A nanobody against an acidic face of a universal stress protein

How does a binder hold a surface where carboxylates sit side by side with hydrocarbon? Covering an acid takes away its water, and that cost has to be repaid with a salt bridge or hydrogen bond, while its nonpolar neighbours ask for close packing. This was the problem posed by a largely helical site, with an adjoining strand and loop, on a nucleotide-binding universal stress protein of the UspA family from Brevibacterium.

The target sequence was: MTVLCVVNDDDLGREVFGAGQQAATALGTRTVVAAVRGERPNAEFGLEIVTLPEHQDEADAVLDLSIETKAALIVVGVRRRSPVGKFLLGSAAQRIILEAEVPVLTVKEPLHG

The starting nanobody was: EVQLVESGGGLVQPGGSLRLSCAASGVIDNIREMGWFRQAPGKGREFVATHYQRGNTGRTNYADSVKGRFTISRDNAGNSVYLQMNSLRAEDTAVYYCLFRTYRVGGKVKPVEYWGQGTQVTVSS

Folding the sequences together gives this model.
């Protein structure tokens, strides 16, 4: 049983990772980090880091990994559409939410900082 | 070590058909995706078609340039993928590579891609 975080190396990725760590602690389980777009979190976290295949569809890759790691929860980020607009749920996140057989926790991109 | 072997390439006239086959030389566990990419001289490797299977969820995807002309299929035994290419055009000339994606290597879960050596398809009058 794991908490699977979908993480880029940016502020939203750090928020996603933090939420995943908190959820894993609450569930008494470990965190698996799926790095997308080729950038990696710092390996010093002592966590399982998996780089997703470059040309594979992101949602498929995340859903496959959730099955293979027996994830109890998937954590994904939601980016802002604009500083004053609504959040944008990307096509990969939409598919993950709809096709996952486990709960999906969304983490909203923080305002400018 | 497991290798993917393509076959079925060759020279064909415009409008003709070819059927490509790709098989693994050994057992690959947990294959989630099988597909075809192609590379014309001086160009990058481009997506052609994939067959994805996760449990009861199955999906095929095609590049726009081949939709309606190419059909991907797989052997139910799980180690072979095929590409039926109809109505071939000069721009389909390329080396075609097959791809299998899996998630098991030894005792750890990690994404792995297997690529074939390629088979030449030439469409020429």
């Amino acid at each position: 049983m794991t908490v699977l975080c979908v993480v880029n190396d940016d502020d939203l990725g750090r928020e996603v990772f933090g939420a995943g760590q908190q959820a894993a602690t609450a569930l008494g389980t470990r965190t698996v980090v799926a790095a997308v777009r080729g950038e990696r979190p710092n390996a010093e976290f002592g966590l399982e880091i998996v780089t997703l295949p470059e040309h594979q569809d992101e949602a498929d890759a995340v859903l496959d990994l959730s099955i293979e790691t027996k994830a109890a929860l998937i954590v994904v980020g939601v980016r802002r559409r604009s500083p004053v607009g609504k959040f944008l749920l990307g096509s990969a996140a939409q598919r993950i939410i709809l096709e996952a057989e486990v709960p999906v926790l969304t983490v909203k991109e923080p305002l400018h900082g | 070590e497991v290798q993917l072997v393509e076959s079925g390439g060759g020279l064909v006239q415009p409008g003709g058909s070819l059927r490509l086959s790709c098989a693994a030389s050994g057992v690959i566990d947990n294959i989630r995706e099988m597909g075809w990419f192609r590379q014309a001289p001086g160009k990058g490797r481009e997506f052609v078609a994939t067959h994805y299977q996760r449990g009861n969820t199955g999906r095929t995807n095609y590049a726009d340039s081949v939709k309606g002309r190419f059909t991907i299929s797989r052997d139910n035994a799980g180690n072979s993928v095929y590409l039926q290419m109809n109505s071939l055009r000069a721009e389909d000339t390329a080396v075609y590579y097959c791809l299998f994606r899996t998630y098991r290597v030894g005792g750890k879960v990690k994404p792995v891609e297997y690529w074939g050596q390629g088979t030449q398809v030439t469409v020429s009058s």

All structures were computed, and every statement about binding is a prediction from a modelled interface rather than a measurement.

In the starting model, the binder's R32 in CDR1 and Y52, R54 and R59 in CDR2 met the target's helices. Its CDR3 reached from there to the target's strand and loop, where framework F37 rested against target H55. Each candidate was made from the current lead, initially this design, and compared with it.

The first candidate changed R to K at position 32 and P to E at position 111, and was predicted to bind more weakly. Binder R32 had formed a salt bridge with target E68, while P111 in CDR3 had lain against target V50 and P53. A carboxylate may have suited that nonpolar patch poorly, but no reliable pose emerged to show it.

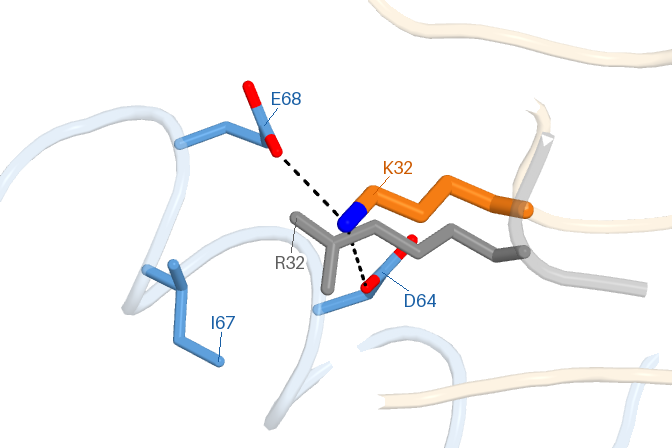
R to K at position 32 near target D64, I67 and E68, with the old side chain gray, the new one orange and target residues blue. Here and below, any dashes link polar atoms that lie close in one sampled model; only those that persist from model to model count as bonds in the text.

Next came R to S at position 54 with R to F at position 101, and predicted binding weakened. Binder R54 had stretched across target L63 and I67 and paired with E99, a reach that serine lacks. R101 in CDR3 had touched target Q56. The new contacts were uncertain.

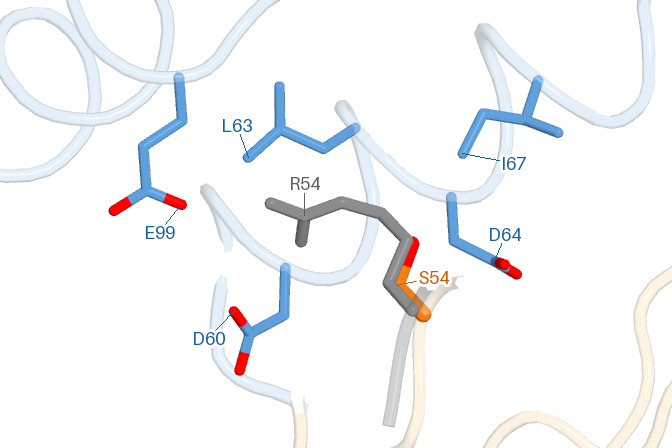
R to S at position 54, with target L63, I67 and E99.

With R to H at position 59 and R to S at position 101, the nanobody was predicted to bind far more weakly. It could not be placed with confidence, but a mostly neutral histidine would probably not preserve the salt bridge from binder R59 to target D60.

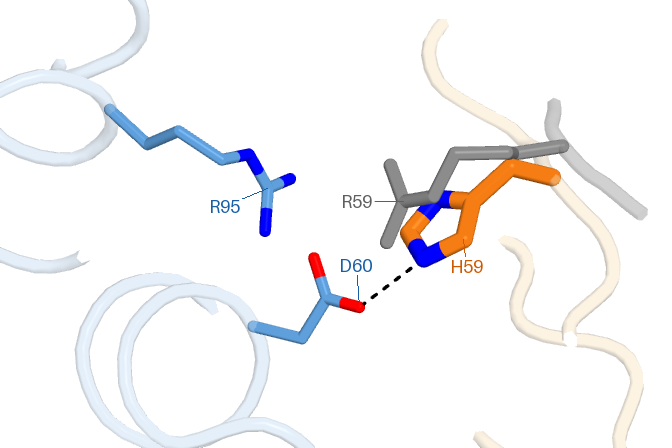
R to H at position 59, beside target D60 and R95.

Changing R to Y at position 101 and V to T at position 109 gave weaker predicted binding. These CDR3 residues had leaned on target Q56 and E68, respectively. Tyrosine brought a rigid ring and threonine a hydroxyl, but the model did not settle where either went.

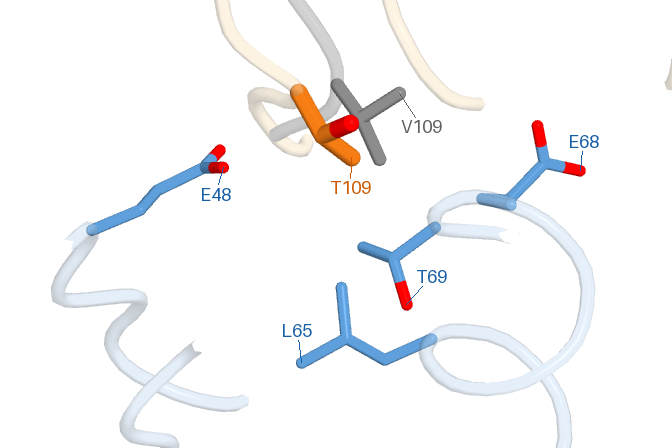
V to T at position 109, among target L65, E68 and T69.

A candidate with V to M at position 109 and P to M at position 111 was expected to bind much more weakly. Long, flexible chains replaced compact ones that had met target E68, V50 and P53. CDR3 may have loosened, though there was no dependable pose to inspect.

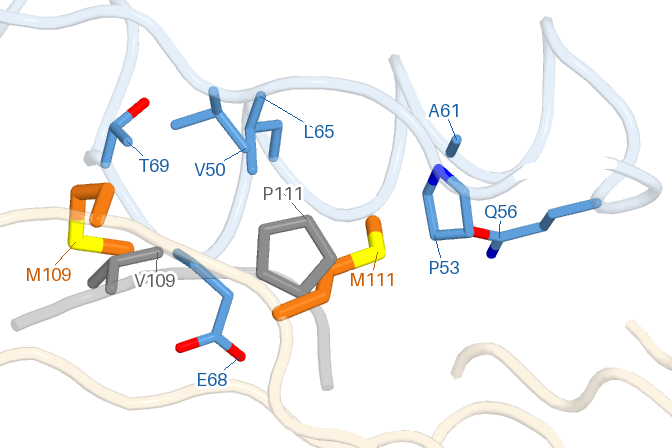
V to M at position 109 and P to M at position 111, with target V50, P53 and E68.

R to N at position 54, together with R to Y at position 104, weakened predicted binding. Asparagine lacked the charge and length with which binder R54 had engaged target E99, L63 and I67. R104 in CDR3 had only grazed target E68. The new arrangement remained unresolved.

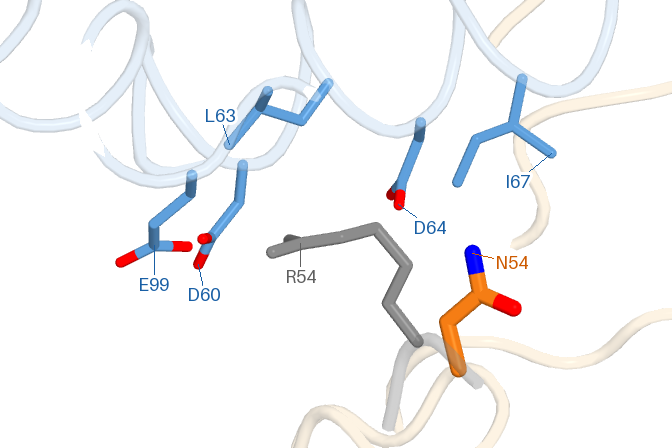
R to N at position 54, laid onto the earlier design's pose, near target L63, I67 and E99.

The next candidate carried R to I at position 101 and K to E at position 108. It was predicted to bind far more tightly and became the current lead. Binder I101 kept the contact with target Q56 and added P53, suggesting that a branched hydrocarbon fitted this loop well. E108 in CDR3, like the lysine before it, made no lasting contact, although the mutations were never separated to apportion credit. Elsewhere, binder E33 gained a hydrogen bond to target Q56, binder Y52 moved its hydrogen bonding from target D64 to D60 and R95, and binder R59 lost its salt bridge.

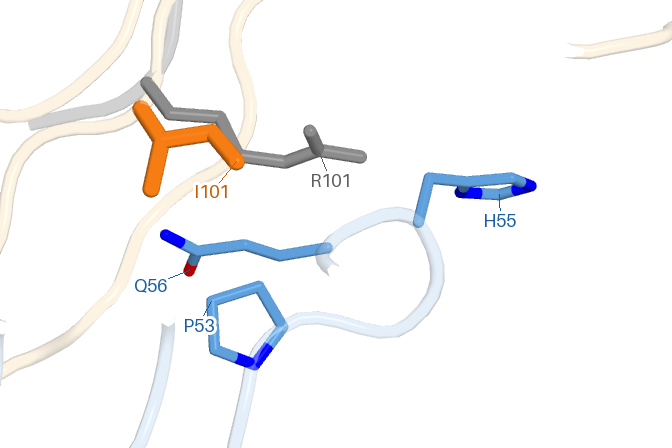
R to I at position 101, with target P53, H55 and Q56.

On this background, R to K at position 32 and E to R at position 113 made predicted binding far weaker. Binder R32 had rested on target D64. E113 in CDR3 had hydrogen bonded to the backbone of target E54 and H55 and to the H55 side chain. Arginine donates hydrogen bonds where glutamate accepts them, a plausible mismatch, though no trustworthy pose confirmed it.

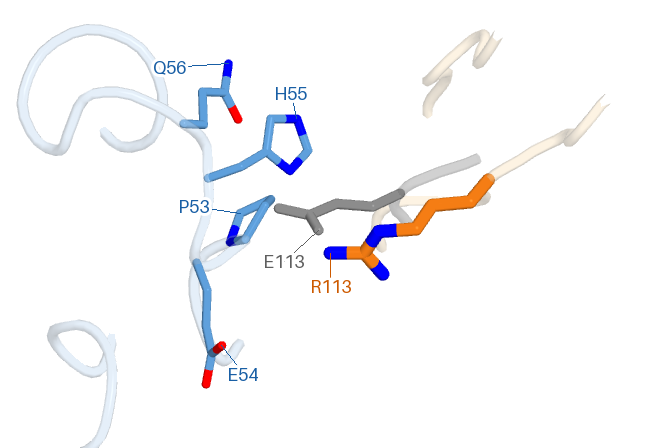
E to R at position 113, beside target P53, E54 and H55.

The candidate with E to H at position 33 and I to S at position 101 was predicted to bind more weakly. Binder H33 in CDR1 kept the hydrogen bond to target Q56 and removed a negative charge near D60 and D64. Binder S101 also bonded to target Q56 but gave up the packing on P53, which may have been worth more.

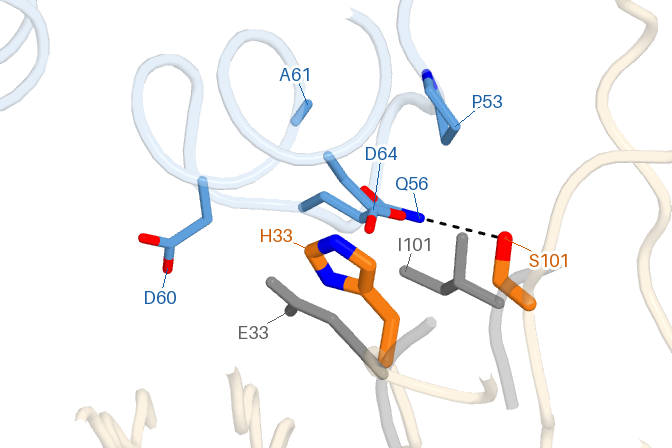
E to H at position 33 and I to S at position 101, with target P53, Q56 and D60.

Y to W at position 52 and E to H at position 113 brought a large drop in predicted binding. Tryptophan lacked the hydroxyl of binder Y52, which had bonded to target D60 and R95, and histidine lacked the carboxylate that had held the target's loop. With the pose uncertain, either loss could have mattered.

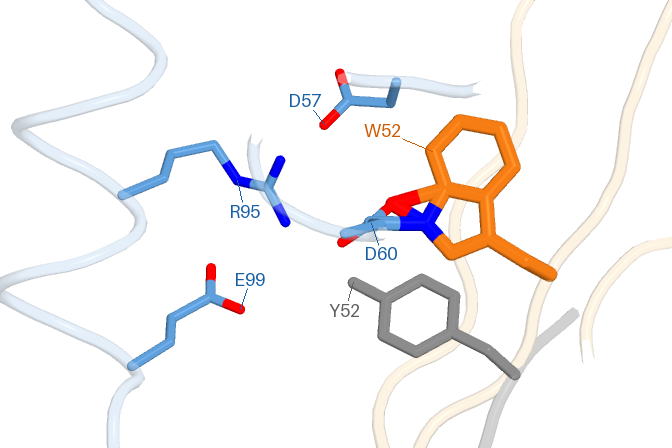
Y to W at position 52, near target D60 and R95.

When R to N at position 54 was paired with E to L at position 113, the nanobody was predicted to bind far more weakly. In the current lead, R54 formed salt bridges with target D60 and D64. Asparagine could not make these, nor could a leucine side chain hydrogen bond to the target's loop. No firm placement was found.

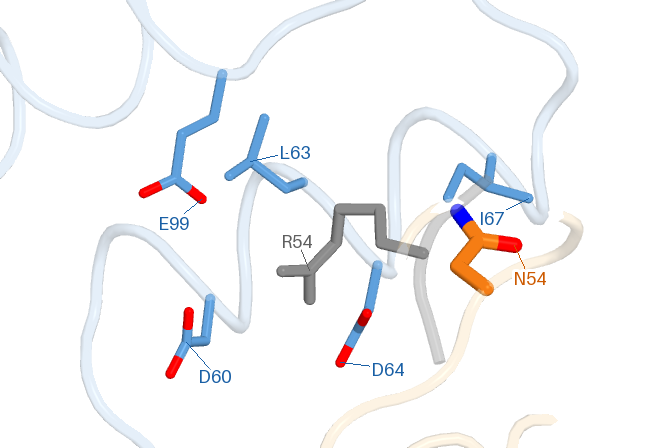
R to N at position 54, superimposed on the earlier design's pose, with target D60, L63 and D64.

Another candidate changed I to H at position 101 and Y to M at position 103, and its expected binding was much weaker. Binder H101 touched target H55 and Q56 but not P53. M103 in CDR3 still lay along the target's helix, yet lost the tyrosine's contact with target P53 and hydrogen bond to Q56. Together they seemed to loosen the hold on the loop.

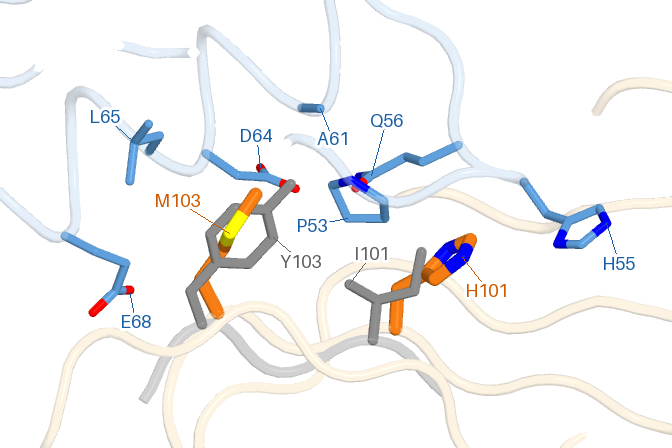
I to H at position 101 and Y to M at position 103, among target P53, Q56, D64 and L65.

R to K at position 54 with Y to R at position 103 was predicted to bind far more weakly. Lysine kept the charge facing target D60 and D64 but lacked arginine's broad hydrogen-bonding head. Binder R103 replaced a ring that had packed on target P53 and L65. Both were plausible costs, but the geometry was too uncertain to judge.

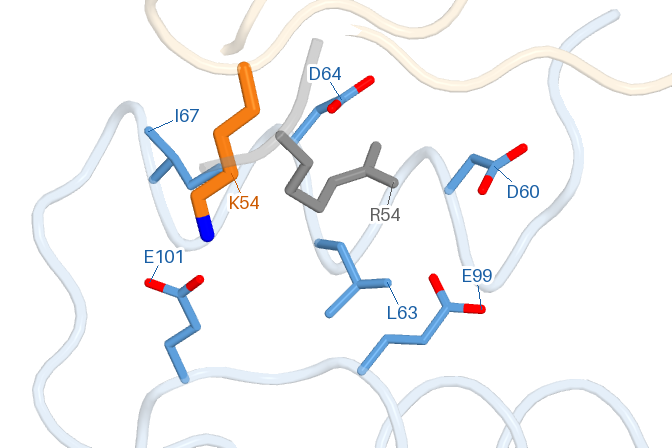
R to K at position 54, laid onto the earlier design's pose, near target D60, D64 and E99.

With N to S at position 30 and P to M at position 111, predicted binding weakened. The shorter S30 in CDR1 lost a hydrogen bond to target E68. Binder M111 retained target V50 and P53 and reached L52, A61 and L65 as well, so wider contact did not guarantee a better result.

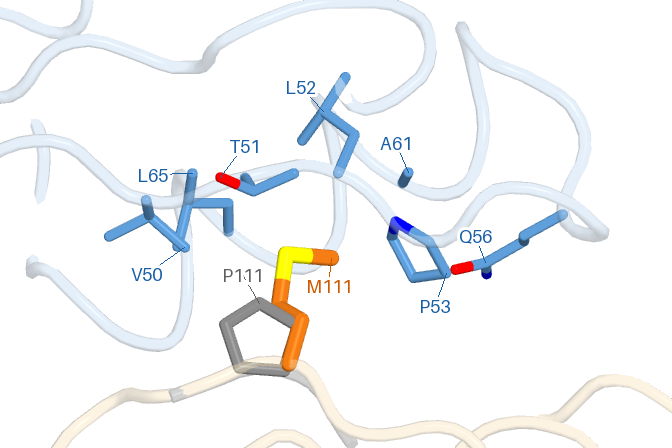
P to M at position 111, with target V50, L52, P53, A61 and L65.

Then came E to Q at position 33 and K to R at position 110. This candidate was predicted to bind more tightly and took over as the current lead. Binder E33 had sat close to target D60 and D64, and the neutral amide probably eased that repulsion, while its hydrogen bond moved from target Q56 to the H55 backbone. Target D64 gained a salt bridge from binder R32 and a hydrogen bond from binder Y52, which gave up its bonds to target D60 and R95. Position 110 in CDR3 had no steady contact before or after, so its share was unknown.

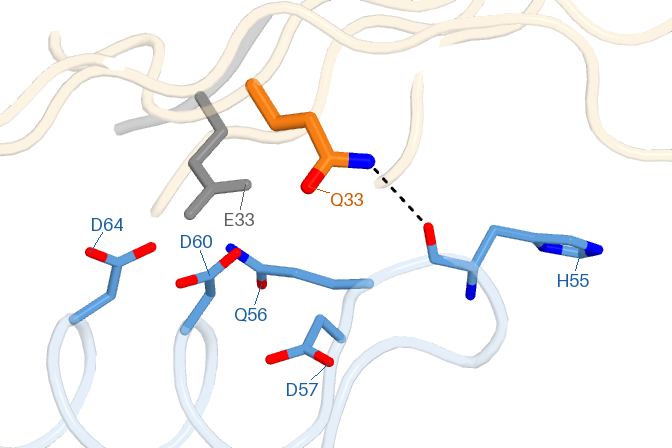
E to Q at position 33, beside target H55, Q56, D60 and D64.

T to N at position 57 and V to H at position 109 led to weaker predicted binding. Position 57 in CDR2 still had no regular partner. Binder H109 found a hydrogen bond to target E48 but surrendered valine's packing on L65 and E68. The newly gained bonds from binder R32, Q33 and Y52 also disappeared, hinting at a wider shift.

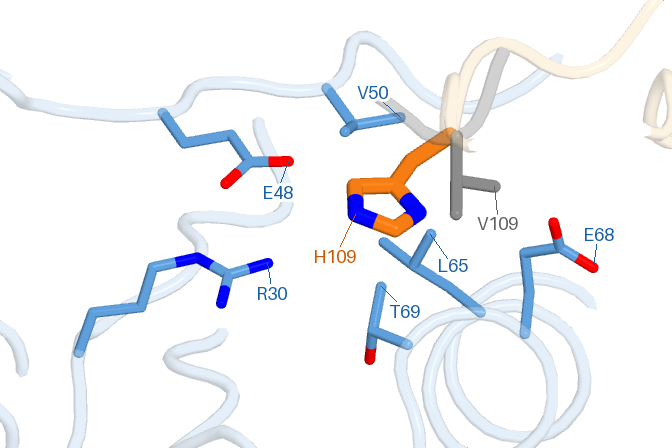
V to H at position 109, with target E48, L65, E68 and T69.

A candidate with N to T at position 56 and T to I at position 57 was predicted to bind more tightly, and both CDR2 mutations were kept. Neither original residue had held the target, and afterwards only I57 brushed target E99, so direct contacts did not explain the gain. Farther off, binder R54 gained a salt bridge with target D60 and binder Y103 gained packing on target P53 and Q56, while binder V109 left target L65 and T69.

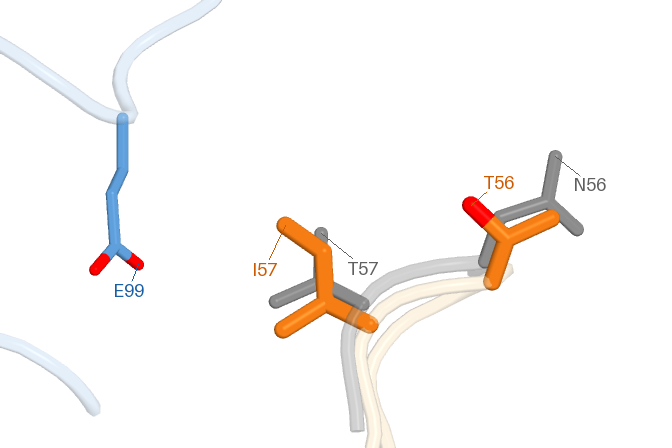
N to T at position 56 and T to I at position 57, near target E99.

That candidate was the best overall, predicted to bind far more tightly than the start, with a confidently modelled interface. Its new residues were Q33, T56, I57, I101, E108 and R110.

Its sequence was: EVQLVESGGGLVQPGGSLRLSCAASGVIDNIRQMGWFRQAPGKGREFVATHYQRGTIGRTNYADSVKGRFTISRDNAGNSVYLQMNSLRAEDTAVYYCLFITYRVGGEVRPVEYWGQGTQVTVSS

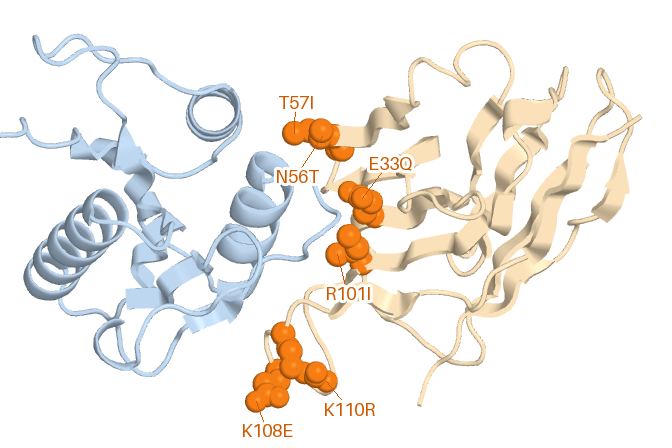
The final complex, with the target pale blue, the binder pale orange and side chains that differ from the start as orange spheres.

So what did this target want? Along its acidic helices, the predictions favored arginines at binder positions 32, 54, 59 and 104, hydrogen bonding from N30 and Y52, and a neutral amide at 33. At its loop and strand, they favored a branched hydrocarbon at binder position 101, proline at 111 and a carboxylate at 113, with framework F37 and W115 against target H55. Binder Y103 spanned loop and helix, and a compact V109 rested on target E68.

The predictions argued against shortening binder R54, removing the carboxylate of E113 or the ring of Y103, and putting polar side chains in place of I101 or V109. Because the mutations always came in pairs, each of these preferences remained an inference.